Interviewer: One residue stands out at this site: a lone glutamate on the target's surface, surrounded by arginines and lysines. What is the target, and what is the binder that meets it?

Designer: The target is a PilZ domain-containing protein from Pontibacterium, and the binder is a small helical protein. Structures and effects on binding alike are computed here, not measured.

Interviewer: Here are the two starting sequences.
Target: MIEFQYEYESGRRAYRHDVVDSDGFRLTVAGHVCEAVNLSENGVAYRAVGPMGEDLKPAELEFSLDGVPISVCCNLQCVRVDAGIHCCTFTAMSERQHLMLSRFIMQCQKAYIRRERGVR
Starting binder: SEEEKRELIKLILRKMFEKFKDKSGKDFAEEVAKKFGLPDDEELEELIEIYYELIKENPEKGLEEFADFILNIAGSLYSEEELEEFLEELKKQ

This is the structural model for those sequences.
């Protein structure tokens, strides 16, 4: 398991969600659709071939929140690469966009636990 | 260790579930939020109620999943040191 977790100045760490296909989350990095592995309100880990690189990469997050399609454009700052997983933090993301992402993550967790119960 | 924290949280949640298994999921969610200092958030309350139902249906799986969730979200509320102090206080109860 890849352990990437955004750390706040206080020493707290952002809640981390393991992404599954049924979440309907799409990540595009520098124009290429990528496989997101985990997601938090402050960062994403995604699978990619190649070295980390030092440049900020433009990214687009696409998801639905209560049936409403949302698109968030931001930049990724990669902080670590581990076994082909690029662990990045979001920059150029507004407070409102962080809130929407946090709501989406909660929605995904509810859906996951409902599936574990056999309820949709 | 993180595994020790998870097992302690799971034990606490098991005790709470036993106390609340004849009550509503809303009552359980309110008590869990109070016990672990979770924010007053309607979406979080709803999620905890879903965990309550999973625990009723499959206690072993439900408690394991819920303990993982609590540990994860507690990390967003407390630093490592604060969490350790908090868990030590809960052991006294």
Where does that glutamate sit?

Designer: It is Glu116, on a target helix that also carries Arg103, Lys110, Arg114 and Arg117, with Met106 and Ile113 as greasy spots between them. The binder's helix 3 lies mostly along that helix. Its helix 4 reaches Glu116 and Tyr112, then a target loop running from Ser10 to Tyr15. The starting binder is the first baseline.

Interviewer: The first mutant carries three replacements: E46D and L47E on helix 3, and E65K on helix 4. What do the old residues do?

Designer: Binder Glu46 forms salt bridges with the target's Lys110 and Arg114. Leu47 packs against Met106, Gln109 and Lys110. Glu65 hydrogen-bonds to Tyr112 but sits near Glu116, which has the same charge. The mutant scores far below the baseline, which stays. The model finds no placement it trusts, so the new contacts can't be read. One likely factor is that an acid at 47 can't replace leucine's greasy contact with Met106, though three changes at once leave the blame shared.

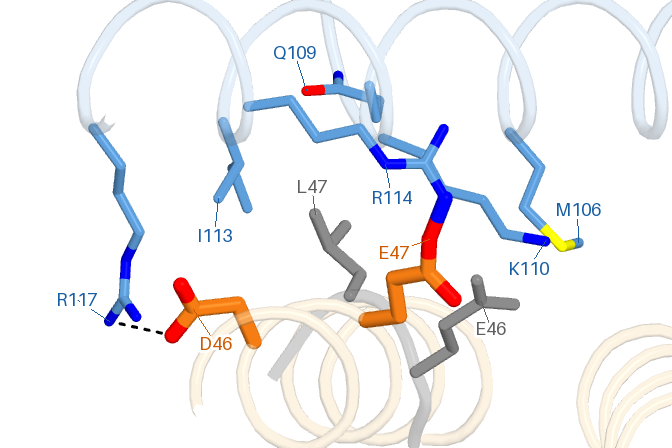
Close-up of L47E and E46D, with the old side chains gray, the new ones orange and target residues including Met106, Gln109, Lys110 and Arg114 blue. Here and below, any dashes link polar atoms that lie close in one sampled model; the description keeps to bonds found in a majority of the models.

Interviewer: Next, L54K on helix 3 with I73K on helix 4.

Designer: Binder Leu54 packs against the target's Ile113, Glu116 and Arg117, while Ile73 only grazes Tyr15. Computed binding goes down sharply, and the baseline is kept. Again there is no reliable pose to inspect. Lysine at 54 could pair with Glu116, but it also brings positive charge toward Arg117 and gives up greasy surface beside Ile113, which may cost more. The pair of edits doesn't show which one matters.

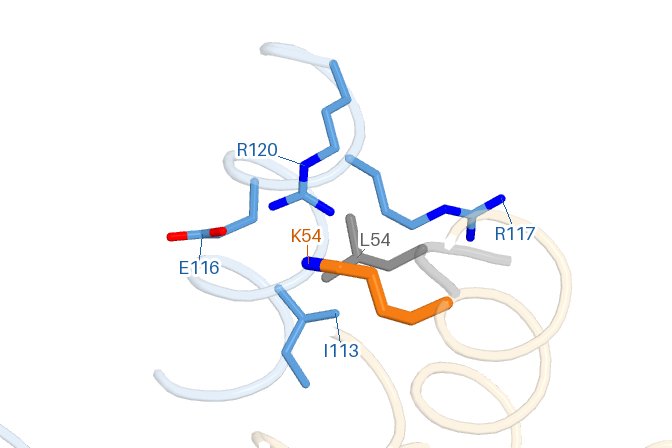
Close-up of L54K near the target's Ile113, Glu116, Arg117 and Arg120.

Interviewer: The same leucine changes again: L54M, together with S76Y on helix 4 and E80K on helix 5.

Designer: Leu54 has the contacts just described. Binder Ser76 uses its backbone to hydrogen-bond with the target's Arg12 and Arg13, and Glu80 makes only slight contact with Gly11. This mutant is computed to be strongly unfavorable, so the baseline holds. The new arrangement can't be modelled with confidence. Tyrosine is much bulkier than serine and may crowd the place where the two backbones meet, but that remains a guess among three edits.

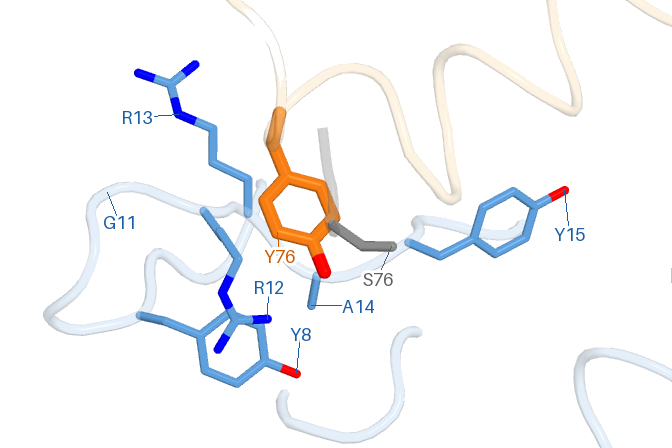
Close-up of S76Y, laid onto the earlier design's pose, near the target's Arg12, Arg13, Ala14 and Tyr15.

Interviewer: Now E43R and E53A on helix 3, plus K61R on helix 4.

Designer: Binder Glu43 forms a salt bridge with the target's Arg103. Glu53 packs against Arg117, and Lys61 pairs with Glu116. The modelled interaction gets much weaker, and the baseline doesn't change. With no dependable pose, the new contacts are unknown. K61R keeps its positive charge, whereas E43R puts one arginine opposite another, so repulsion there is a plausible cause. This mutant alone can't prove it.

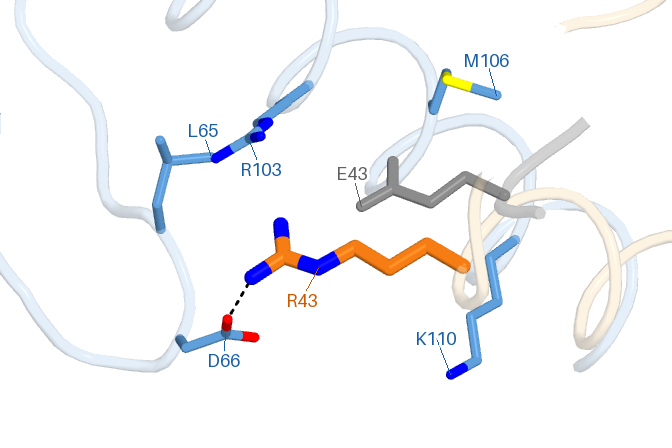
Close-up of E43R near the target's Asp66, Arg103, Met106 and Lys110.

Interviewer: Position 43 comes up again with E43K, alongside D41E in the loop before helix 3 and F69S on helix 4.

Designer: Asp41 and Glu43 on the binder both pair with the target's Arg103, and Phe69 packs against Tyr15. The mutant lands far below the baseline, which remains in place. The model can't settle on a pose. D41E preserves the charge, but E43K reverses it beside Arg103, and that probably hurts. F69S also swaps an aromatic ring for a small polar group, so the cause stays open.

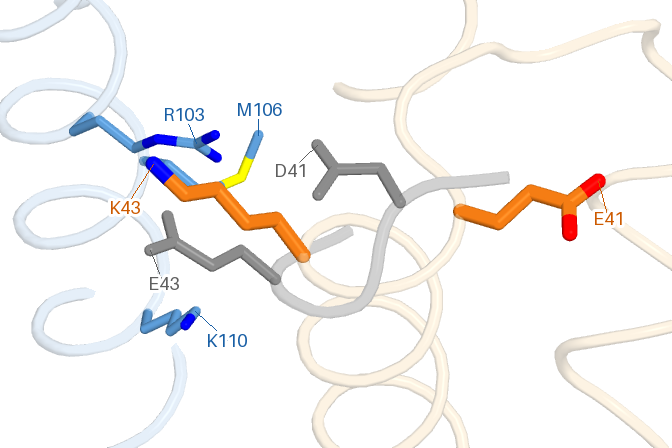
Close-up of E43K and D41E, laid onto the earlier design's pose, near the target's Arg103, Met106 and Lys110.

Interviewer: Then a single replacement, L54F. The old leucine touches Ile113, Glu116 and Arg117 on the target. What happens?

Designer: Computed binding goes up, and L54F joins the baseline. Phe54 packs against the same three target residues. A larger, aromatic side chain probably covers more of that surface. The gain isn't uniform: Glu43 now packs against Met106 and Ser76 against Arg13, while Leu47 loses Met106, and Glu53 and Glu57 no longer pack against Arg117.

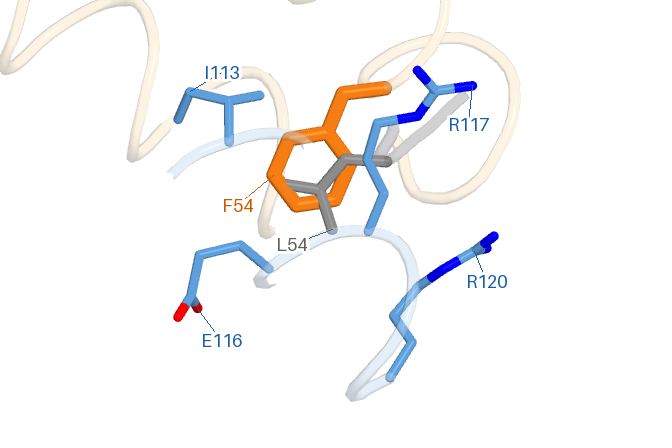
Close-up of L54F near the target's Ile113, Glu116, Arg117 and Arg120.

Interviewer: On that new baseline, I73Y on helix 4 and E80K on helix 5.

Designer: Ile73 now packs against the target's Tyr15, and Glu80 has no steady contact. The mutant scores level with the baseline, so neither replacement is carried forward. Tyr73 keeps Tyr15 and adds Arg13, while Lys80 still touches nothing steadily. Elsewhere, Phe69 gains Gln109 but Ser76 loses Arg13. These small exchanges may simply cancel out.

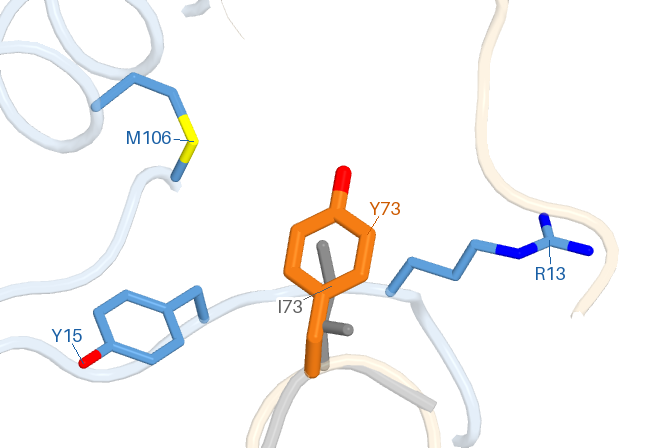
Close-up of I73Y, with the old binder laid onto the new pose, near the target's Arg13, Tyr15 and Met106.

Interviewer: What about F36Y on helix 2 and E65Q on helix 4?

Designer: Phe36 barely reaches the target's Arg12. Glu65 hydrogen-bonds to Tyr112 and packs against it, with Glu116 uncomfortably close. This mutant is computed to be unfavorable, and the baseline stays. Gln65 removes the like charge near Glu116 but keeps only faint contact with Tyr112, Ile113 and Glu116. Losing the hydrogen bond may outweigh the relief. Tyr36 has no steady contact, and its share of the effect is unclear.

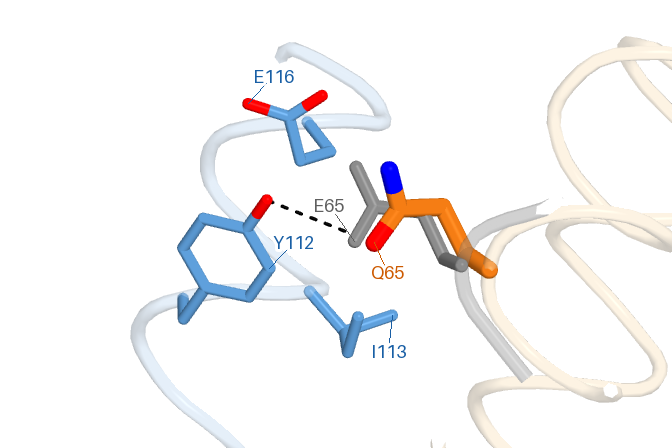
Close-up of E65Q near the target's Tyr112, Ile113 and Glu116.

Interviewer: E43R returns, this time alone. What is Glu43 doing in the current baseline?

Designer: It packs against the target's Met106 and forms a salt bridge with Lys110. On its own, the replacement drops the mutant far below the baseline, so it isn't kept. Arg43 still packs against Met106, but it now crowds Arg103 with the same charge and no longer pairs with Lys110. Repulsion is the likely reason. Nearby, Ile50 also loses its packing on Arg114.

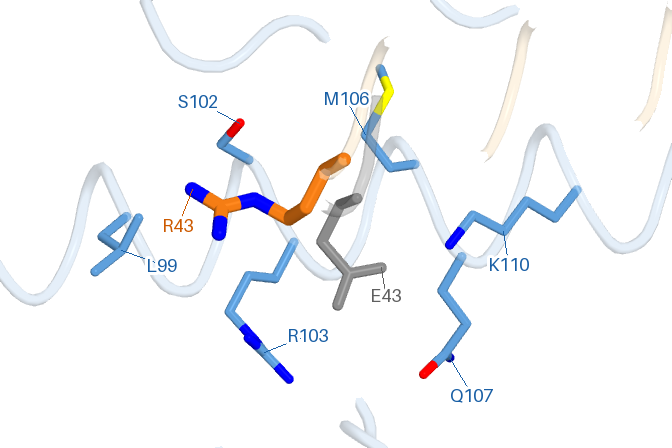
Close-up of E43R near the target's Arg103, Met106 and Lys110.

Interviewer: Two more on helix 3: L47R and Y51F.

Designer: Binder Leu47 packs against the target's Gln109 and Lys110. Tyr51 hydrogen-bonds to Gln109 and packs against Ile113. The modelled interaction becomes far weaker, and the baseline is unchanged. No trustworthy pose emerges. Arginine at 47 would bring positive charge toward Lys110, a probable penalty, but Y51F also removes a polar group, and the two effects can't be separated.

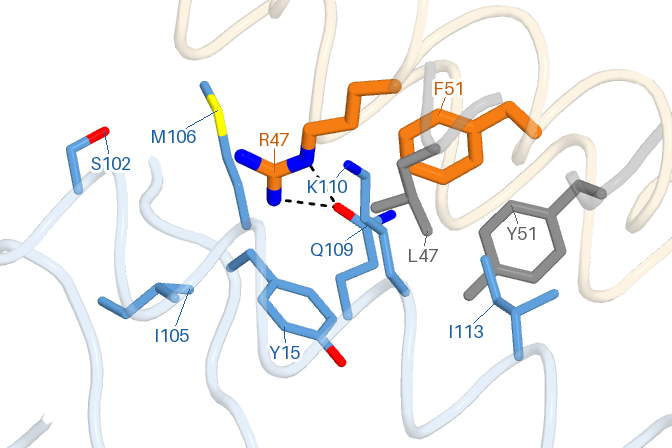
Close-up of L47R and Y51F near the target's Met106, Gln109, Lys110 and Ile113.

Interviewer: The next mutant combines E43D on helix 3 with E65K and I73Y on helix 4.

Designer: Glu43 packs against the target's Met106 and pairs with Lys110, Glu65 hydrogen-bonds to Tyr112 near Glu116, and Ile73 packs against Tyr15. The trio scores above the baseline and replaces it. Asp43 pairs with both Arg103 and Lys110, Lys65 keeps the hydrogen bond to Tyr112, and Tyr73 still packs against Tyr15. Keeping an acid at 43 while removing the like charge beside Glu116 plausibly helps, but no single edit earns the credit. There are losses too, including Tyr51's hydrogen bond to Gln109.

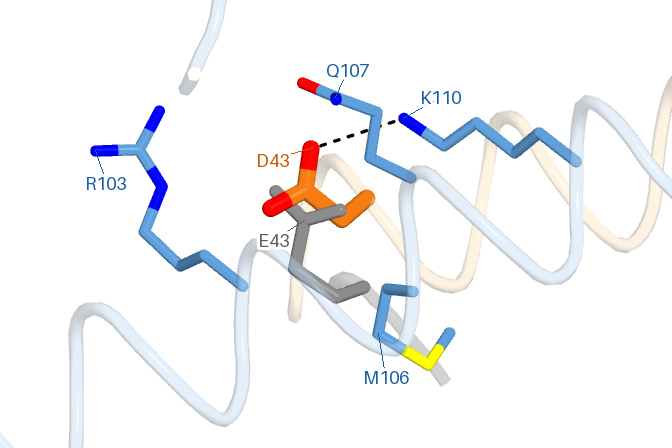
Close-up of E43D near the target's Arg103, Met106, Gln107 and Lys110.

Interviewer: Y78E sits in the loop after helix 4. Does Tyr78 touch much?

Designer: Only a little of the target's Arg12. Even so, computed binding falls steeply, and the baseline stands. Glu78 has no steady contact, and the whole pose shifts. Leu47 loses Met106, while the backbone hydrogen bonds from Gly75 to Arg13 and from Ser76 to Arg12 disappear. Charge alone would suggest that an acid suits Arg12, so the local contacts don't explain why the pose moves.

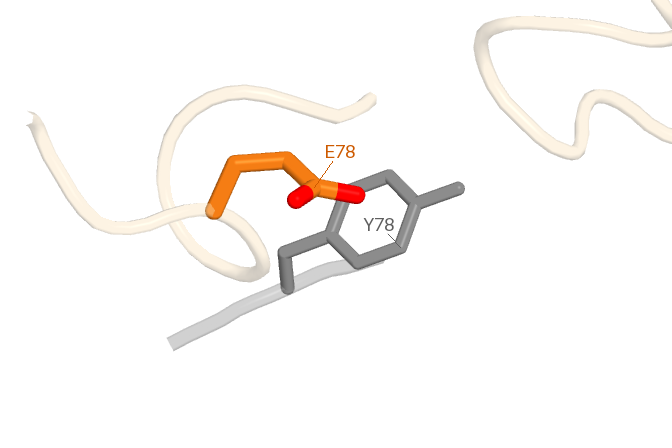
Close-up of Y78E, with the old binder laid onto the new pose and no target residue close enough to be drawn.

Interviewer: Then E57A, alone, on helix 3.

Designer: Glu57 forms salt bridges with the target's Arg117 and Arg120. The mutant scores below the baseline, so Glu57 stays. Ala57 has no steady contact. Alanine carries no charge to pair with those arginines, which probably accounts for the loss.

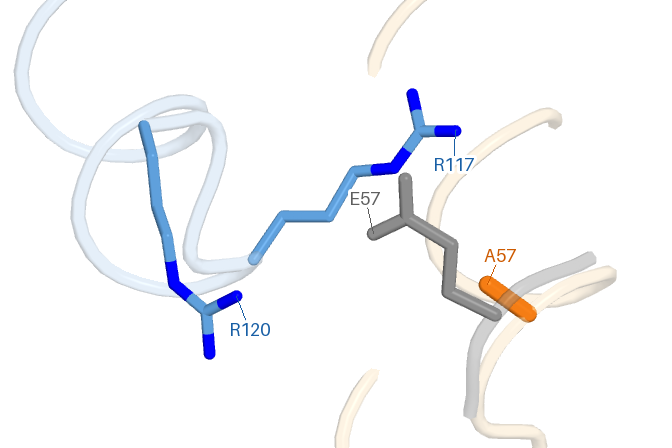
Close-up of E57A near the target's Arg117 and Arg120.

Interviewer: And Y51W, also alone?

Designer: Tyr51 packs against the target's Ile113. The replacement is computed to be highly unfavorable, and the baseline keeps its tyrosine. Trp51 actually touches more, packing against Tyr112 as well as Ile113. But Glu46 loses its salt bridge with Arg114, Ile50 loses its packing there, and Lys65 loses its hydrogen bond to Tyr112. The larger side chain may be disturbing its neighbors.

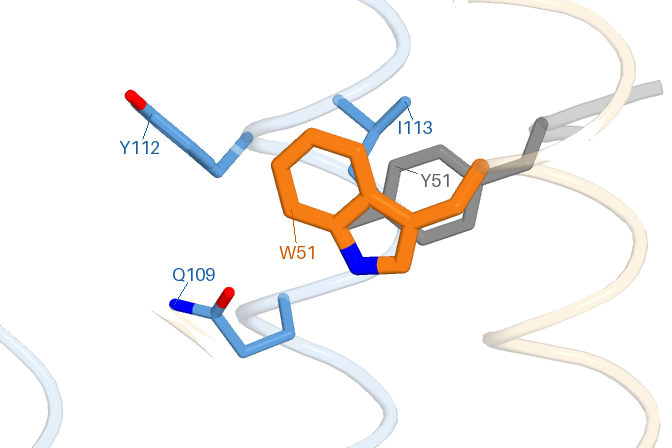
Close-up of Y51W near the target's Gln109, Tyr112 and Ile113.

Interviewer: Helix 4 again, with Y73F and G75M together.

Designer: Tyr73 packs against the target's Tyr15, and Gly75 shares a backbone hydrogen bond with Arg13. The modelled interaction gets stronger, and both replacements enter the baseline. Phe73 only brushes Tyr15, while Met75 keeps the backbone bond and adds packing against Arg13. Glu2 on helix 1 also gains a salt bridge with Arg13, and Ser76 packs against Ala14. Methionine's added side chain is a reasonable source of the gain, although the edits aren't tested apart.

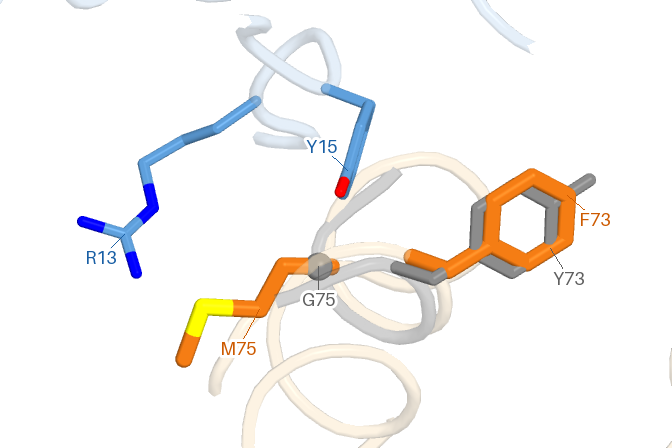
Close-up of G75M and Y73F near the target's Arg13 and Tyr15.

Interviewer: Finally, Y51F on helix 3 and F69L on helix 4.

Designer: Tyr51 packs against the target's Ile113, and Phe69 against Tyr15. The pair falls far below the baseline and is dropped. Phe51 keeps its packing, but Leu69 only skims Tyr15 and Gln109. Losing an aromatic ring beside Tyr15 may contribute, yet the contacts don't fully explain so large a drop.

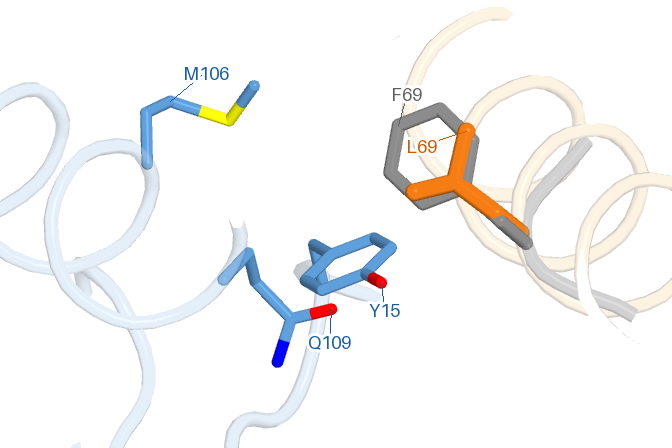
Close-up of F69L near the target's Tyr15, Met106 and Gln109.

Interviewer: So which design is the overall best?

Designer: The baseline from the Y73F and G75M mutant. Relative to the start it carries E43D, L54F, E65K, I73F and G75M, and it is predicted to bind far better, with a confident modelled interface.
Final binder: SEEEKRELIKLILRKMFEKFKDKSGKDFAEEVAKKFGLPDDEDLEELIEIYYEFIKENPEKGLEKFADFILNFAMSLYSEEELEEFLEELKKQ

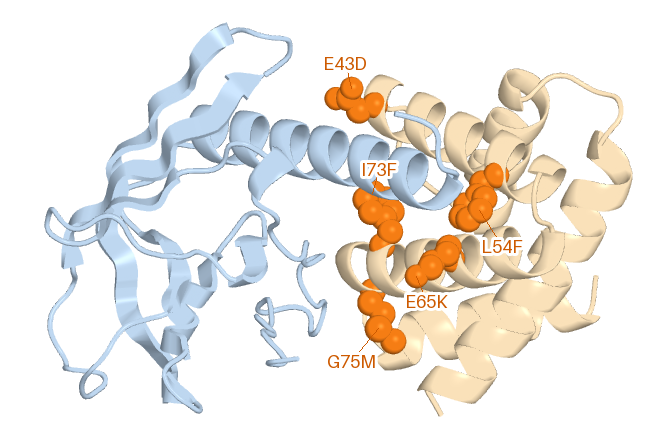
The whole final complex, with the target pale blue, the binder pale orange and the side chains that differ from the start shown as orange spheres.

Interviewer: What does this target want from a binder?

Designer: On helix 3, the predictions favor acids facing the basic residues. Position 43 wants a negative charge near Arg103 and Lys110: arginine fails there even alone, and aspartate does well in company. Glu57 earns its place opposite Arg117, and Glu46 pairs with Lys110 and Arg114, though its only replacement came in a group. Between the charges, position 54 favors a large aromatic against Glu116 and Arg117. Leu47 appears to suit its greasy role, since both charged replacements sit in losing mutants, but never alone. Tyr51 is best left as it is: tryptophan fails alone, and phenylalanine fails twice in company.

On helix 4, Lys61 pairs with Glu116, and position 65 favors a side chain that holds Tyr112 without adding negative charge beside Glu116. Lysine does so in the final design, though it also appears in a losing group. Phe69 seems to want to remain aromatic against Tyr15, position 73 accepts an aromatic, and Met75 adds cover over Arg13. Small Ser76 fits where the backbones meet.

The predictions advise against positive charge at 43, extra bulk at 51 and an acid at 78. Where edits were only tried together, those lessons are leads to test one at a time.